# Fitting a minibinder to a four helix bundle protein

The starting design is a helical minibinder of 75 residues that rests its third and fourth helices against the target, a four helix bundle protein from the Patescibacteria group.

Target sequence: MERFHDKLKKKMDKFAHLAYKITKDFPKNELYGATSQLRRAALSVILNYIEGYARKRHLIKINFFETSYGSLQESKYLLEFALKENWLKHDDYASIDGLANEIGAMLWKTIEHITRDT

Starting design: MTEEERNERAREFARELAAALKAGEVTAEQALERIKAFMKANGLDRQKRLDVEVEILSELQDDEETFNSFFRELQ

Computed backbone of the complex, before any changes:
Amino acid sequence: MERFHDKLKKKMDKFAHLAYKITKDFPKNELYGATSQLRRAALSVILNYIEGYARKRHLIKINFFETSYGSLQESKYLLEFALKENWLKHDDYASIDGLANEIGAMLWKTIEHITRDT
Amino acid sequence: MTEEERNERAREFARELAAALKAGEVTAEQALERIKAFMKANGLDRQKRLDVEVEILSELQDDEETFNSFFRELQ
Repeated sequence: MERFHDKLKKKMDKFAHLAYKITKDFPKNELYGATSQLRRAALSVILNYIEGYARKRHLIKINFFETSYGSLQESKYLLEFALKENWLKHDDYASIDGLANEIGAMLWKTIEHITRDT
Repeated sequence: MTEEERNERAREFARELAAALKAGEVTAEQALERIKAFMKANGLDRQKRLDVEVEILSELQDDEETFNSFFRELQ
């Protein structure tokens, strides 16, 4: 049976790679704009999660997990923006947004459990 | 040193390390060790380290093999 942590990290890794894949088709003049912002936000989701998971103190863990969650929300906004600009097809948007919602639910549960224990 | 000076040094460090990674001059493992040393030498916390790591990955976006190797090392 795969641990909750391993499942969440795998989803976040998939999310980061998917964000890179879909932004390849964004307008070239957005390379240092929306493309960069979305890619950086997606990377921050997993990297902050890994750091929070590795820390022992609950308040420190919560800080990193909340930063991860905030980066996820930024990613979701940029994906929605890209959809409205027609840079991203509806089916591709639905796929990555669905993954983001799964990650968000799992992160929320993670933060909730730590908050109850502190 | 001011916060802006620290940020500027970190950005320069990230660009230089990414270039070394793309040139094959350092491995992903060696790059991680250089990041840790840079943070220690400059009194930078773990949040700044994550910022540097993201900057390095951003600089590697046109080199998929190097990007994936370094990204895996961070995990």

On binder helix 3, L50, V54 and L57 cover a patch around target L43 and L47. Binder R46 and R49 form salt bridges with target E51, while binder E55, S58 and Q61 make polar contacts with the target's R39 and R40 pair. On helix 4, F67 meets target Y20, F71 lies against target A16, H17, L43 and I46, and L74 touches target L47.

Every structure and outcome here is computed, a plausible estimate rather than a measurement. Each candidate is made from the best design so far, called the template, and compared with it. Replacements always refer to the binder.

## 1. Q61D

Problem: Is the Q61D candidate predicted to outperform the template?

Solution: No, the two are on par, and the template stays. Q61, on helix 3, hydrogen bonds to target R39. Aspartate forms a salt bridge there instead, and both touches and hydrogen bonds to target Y20. The cost of partly burying a charge may offset these additions.

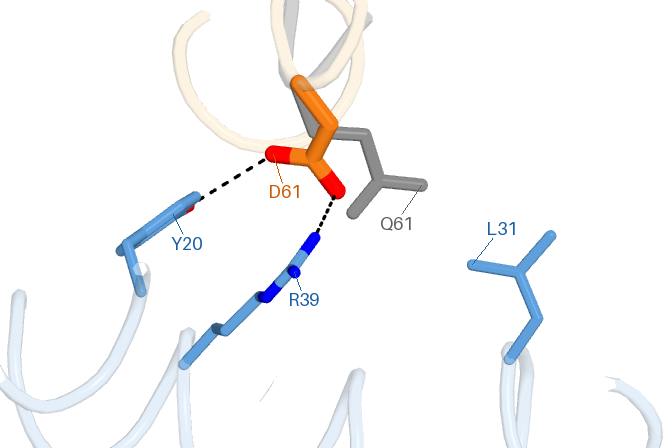
Q61D, with the old side chain in gray, the new one in orange, and target Y20, L31 and R39 in blue. Dashes in these pictures mark polar contacts in a single prediction; the description keeps to bonds found in a majority of the models.

## 2. Q75W

Problem: How does Q75W change predicted affinity for the target?

Solution: It lowers it sharply. The binder's terminal glutamine hydrogen bonds to target D13 and rests against target I46 and I50. With tryptophan, the binder cannot be placed reliably. The ring may be too bulky, though there are no dependable contacts to confirm that.

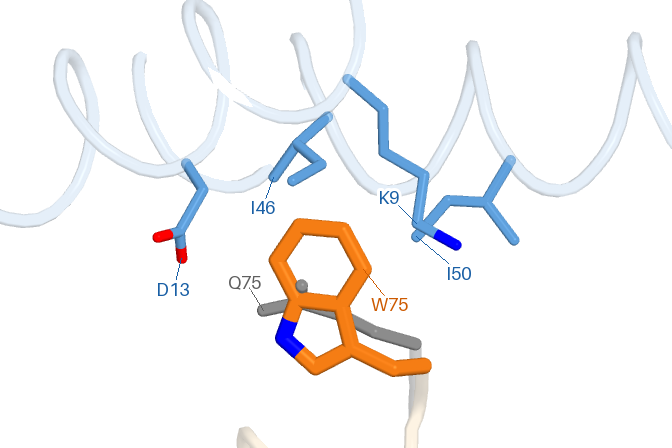
Q75W beside target K9, D13, I46 and I50.

## 3. S58M

Problem: I only have budget for candidates expected to improve binding. Does S58M qualify?

Solution: It qualifies; predicted binding goes up. Serine on helix 3 offers a hydrogen bond to target R40. Methionine gives that up to lie along target S36, R39 and R40, and binder Q61 also settles against R39. A flexible nonpolar chain probably suits the hydrocarbon stems of these arginines. S58M enters the template.

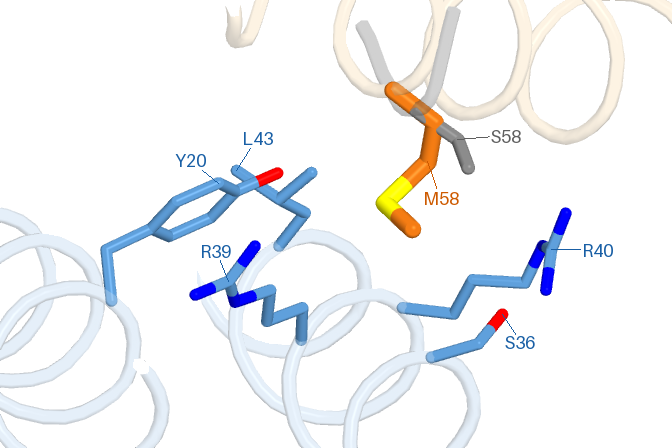
S58M among target Y20, S36, R39, R40 and L43.

## 4. L57I

Problem: Is L57I predicted to make this a weaker binder?

Solution: Yes, far weaker, so leucine stays. Both side chains reach target L43 from helix 3, but with isoleucine, binder V54 loses contact with target R40 and L43. A new salt bridge from binder E64 to target K24 does not compensate. Branching next to the backbone may disturb how the helix sits.

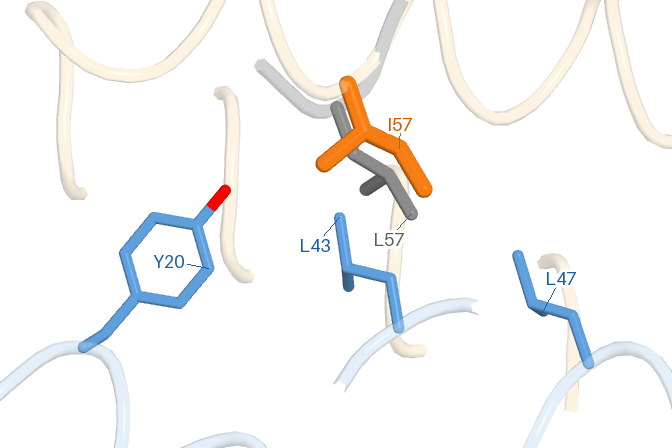
L57I with target Y20, L43 and L47.

## 5. Q61L

Problem: Is the Q61L candidate an improvement over the template in modelled binding?

Solution: No, it is a step backward. Leucine still touches target Y20 but loses glutamine's hydrogen bond and packing with target R39. Elsewhere, binder M58 gains target L43, while binder F71 and Q75 lose target A16 and I46, respectively. Since aspartate is tolerated here, a polar partner for R39 seems to matter.

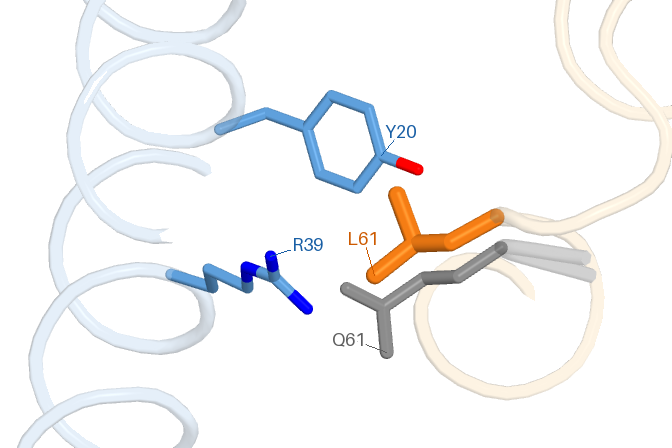
Q61L next to target Y20 and R39.

## 6. E55R

Problem: Does E55R do anything to predicted binding at all?

Solution: Yes, it weakens it. Glutamate on helix 3 forms a salt bridge with target R40, whereas arginine only grazes that residue. Binder Q61 also stops packing against target R39. The likely cause is the exchange of an attractive charge pair for two positive charges. The template keeps glutamate.

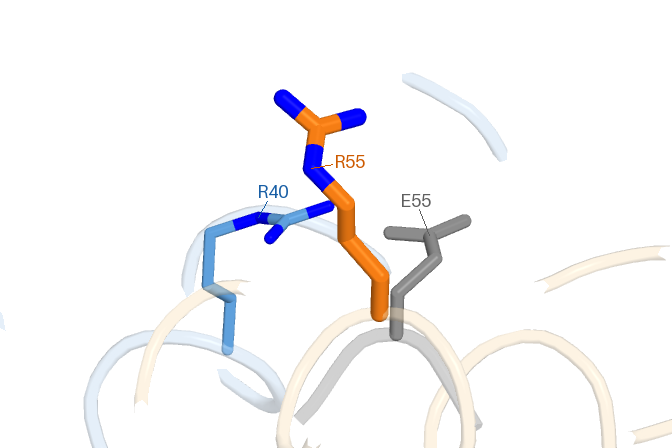
E55R and target R40.

## 7. M58Y

Problem: Is it fair to say that M58Y outperforms the template in computed binding?

Solution: No, it underperforms by a wide margin. Tyrosine retains methionine's contacts with target S36 and R40 and adds a hydrogen bond to the backbone of target L31. However, neither it nor binder Q61 now packs against target R39. A rigid ring may follow this surface less well than methionine, which stays.

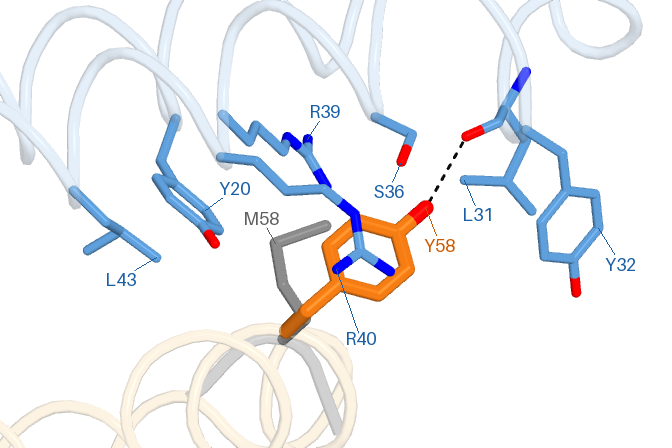
M58Y amid target residues including L31, S36, R39 and R40.

## 8. L50V

Problem: How does L50V change the expected affinity?

Solution: It probably raises it. Leucine on helix 3 touches target L47, N48, E51 and F64, while valine keeps only L47 and E51. Binder Q61 also loses its packing against target R39. The contacts alone do not explain the gain, although a smaller side chain may fit more comfortably. L50V joins S58M in the template.

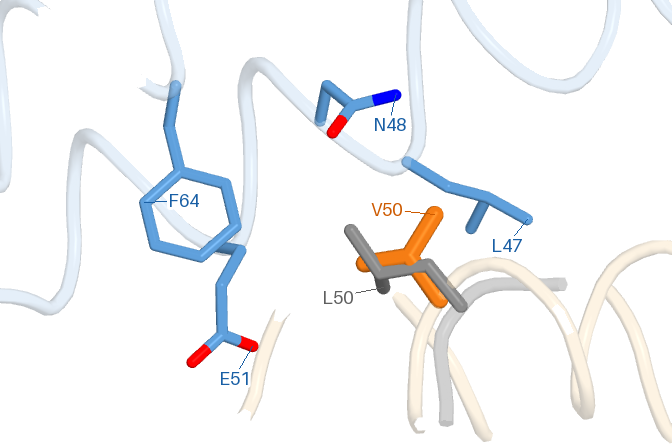
L50V with target L47, N48, E51 and F64.

## 9. Q75E

Problem: If only predicted gains in binding earn a place, does Q75E qualify?

Solution: It does not; predicted binding goes down. In this template, Q75 hydrogen bonds to target D13, makes a backbone hydrogen bond with target K9 and touches target I46 and I50. Glutamate loses these contacts and puts a negative charge near D13, which probably repels it. Binder F71 also loses target A16 and L43.

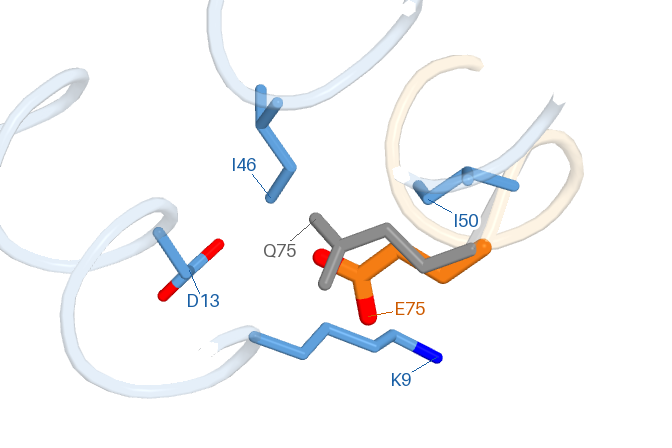
Q75E near target K9, D13, I46 and I50.

## 10. R46K, V50D, V54E and L74M

Problem: Are R46K, V50D, V54E and L74M together expected to weaken binding?

Solution: Yes, greatly, and no trustworthy bound arrangement emerges. In the template, R46 pairs with target E51 and leans on target R55 and F64. Binder V50 and L74 touch target L47, and binder V54 touches target R40 and L43. Placing two carboxylates against the leucine patch is plausibly costly, but no single replacement can be blamed. None is kept.

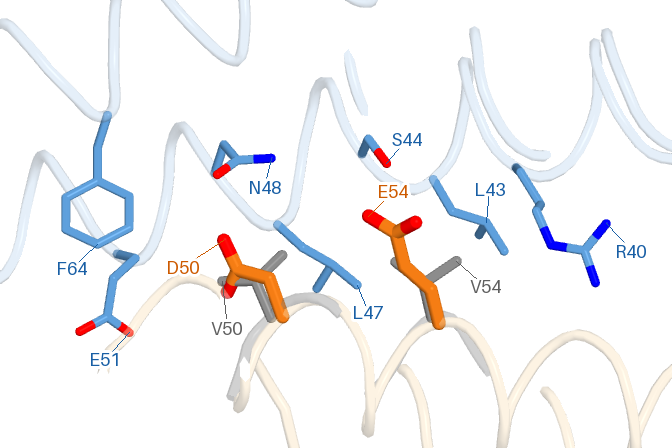
V54E and V50D, laid onto the earlier design's pose, with target residues including R40, L43, L47 and E51.

## 11. E73A

Problem: Does E73A improve on the template's predicted binding?

Solution: No, it is on par. Neither glutamate nor alanine at this helix 4 position keeps any lasting contact with the target, which probably explains why removing the charge matters little. The template is unchanged.

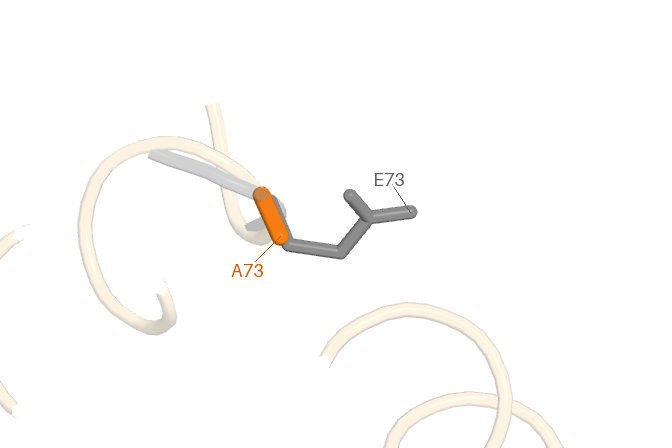
E73A, with no target residue close enough to draw.

## 12. E4A, E53K, V54I and E55D

Problem: Do E4A, E53K, V54I and E55D together do anything to modelled binding?

Solution: Yes, they strengthen it, and all four enter the template. On helix 3, I54 keeps valine's contacts with target R40 and L43 and adds target S44, while D55 preserves the salt bridge to R40. Binder K53 skims target L47, as glutamate does, and now also target E51. Binder R49 regains its salt bridge to E51, and position 4 on helix 1 stays out of the interface. Fuller packing and a better charge match may both help, but their shares cannot be separated.

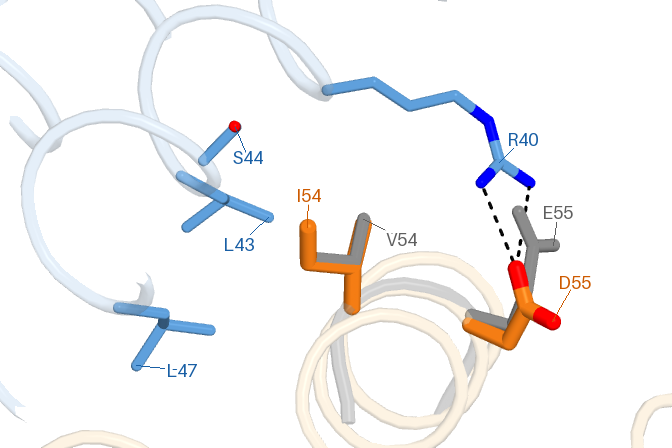
V54I and E55D beside target R40, L43, S44 and L47.

## 13. V50L, I54V, M58S and Q61M

Problem: Is a candidate with V50L, I54V, M58S and Q61M predicted to outperform the template?

Solution: No, it falls far short. Binder L50 again reaches target N48 and F64, V54 trades target L43 and S44 for L47, and S58 only brushes the target. Binder M61 loses the hydrogen bond to target R39, though it touches target Y20, R39 and L43 and makes a backbone hydrogen bond with Y20.

Other contacts shift too: binder Q47 loses its hydrogen bond to target N48, and binder F67 moves from target Y20 to L43. Undoing three retained replacements while removing a polar partner for R39 may account for the drop, but the effects are entangled.

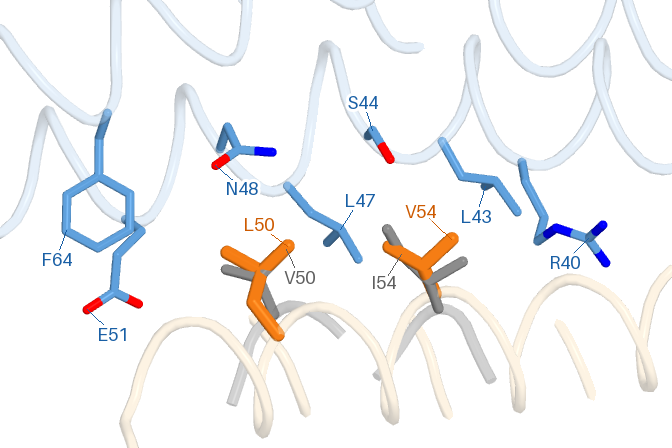
V50L and I54V with target residues including R40, L43, S44, L47 and F64.

## 14. R15K

Problem: How does R15K change computed affinity?

Solution: It probably leaves it unchanged. The replacement preserves a positive charge on helix 1, where neither side chain has a persistent partner on the target. Arginine stays in the template.

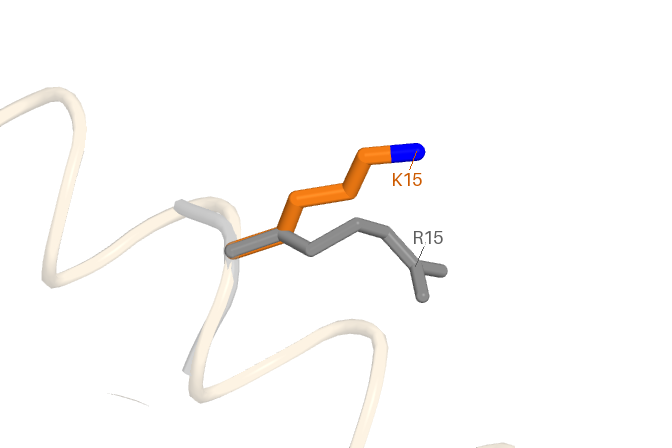
R15K, with no target residue within drawing range.

## 15. R72K

Problem: On a budget reserved for better predicted binders, does R72K qualify?

Solution: It does not; predicted binding is flat. Although position 72 neighbors binder F71 on helix 4, neither arginine nor lysine engages the target consistently, so the exchange presumably leaves the interface alone.

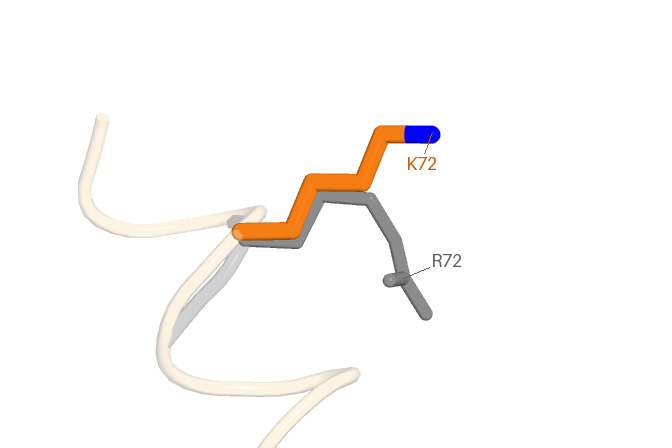
R72K, with no target residue near enough to show.

## 16. Q47I, K53A, D55Q and Q61F

Problem: Are Q47I, K53A, D55Q and Q61F predicted to make a weaker binder?

Solution: Yes, a much weaker one, whose position on the target is uncertain. In the template, Q47 and Q61 hydrogen bond to target N48 and R39, respectively, D55 pairs with target R40, and K53 lightly touches target L47 and E51. Removing so much polar and charge pairing from helix 3 may leave it poorly anchored, though no replacement is tested alone. The template stands.

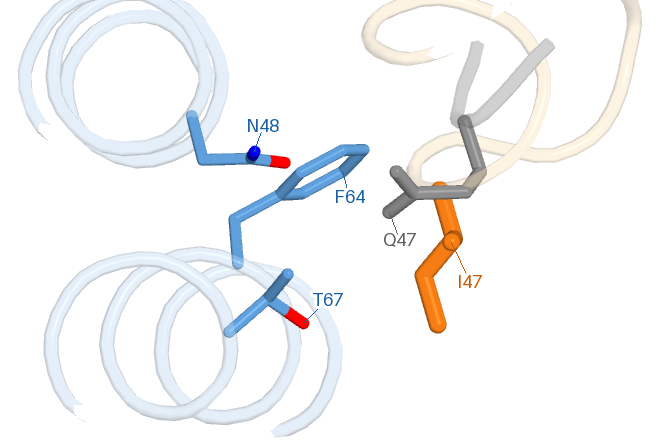
Q47I, laid onto the earlier design's pose, with target N48, F64 and T67.

## The resulting design

The best design is candidate 12, which carries E4A, L50V, E53K, V54I, E55D and S58M. It is predicted to bind far better than the starting design, and its interface is modelled with confidence.

Final sequence: MTEAERNERAREFARELAAALKAGEVTAEQALERIKAFMKANGLDRQKRVDVKIDILMELQDDEETFNSFFRELQ

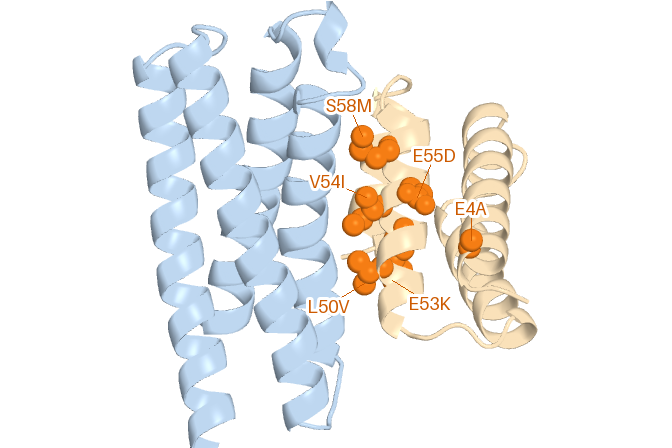
The whole final complex, with the target pale blue, the binder pale orange and the side chains that differ from the start as orange spheres.

## What this target wants from a binder

The predictions favor a closely fitted nonpolar center over target L43 and L47. On binder helix 3, that means valine over leucine at 50, leucine over isoleucine at 57, and valine or isoleucine at 54, the latter supported only as part of a group. At 58, flexible methionine suits target R39 and R40 better than serine or tyrosine. From helix 4, F67, F71 and L74 extend the nonpolar surface, though none is varied alone.

Around that center, the predictions favor matched polar partners: an acidic residue at 55 for target R40, glutamine or aspartate at 61 for target R39, and glutamine at 75 for target D13. The best design also pairs binder R46 and R49 with target E51, and binder Q47 with target N48.

They argue against a positive charge at 55, a negative charge at 75, large rings at 58 or 75, a nonpolar residue at 61 and, less certainly, acids at 50 and 54. The replacements tried outside the interface, at 15, 72 and 73, make little predicted difference.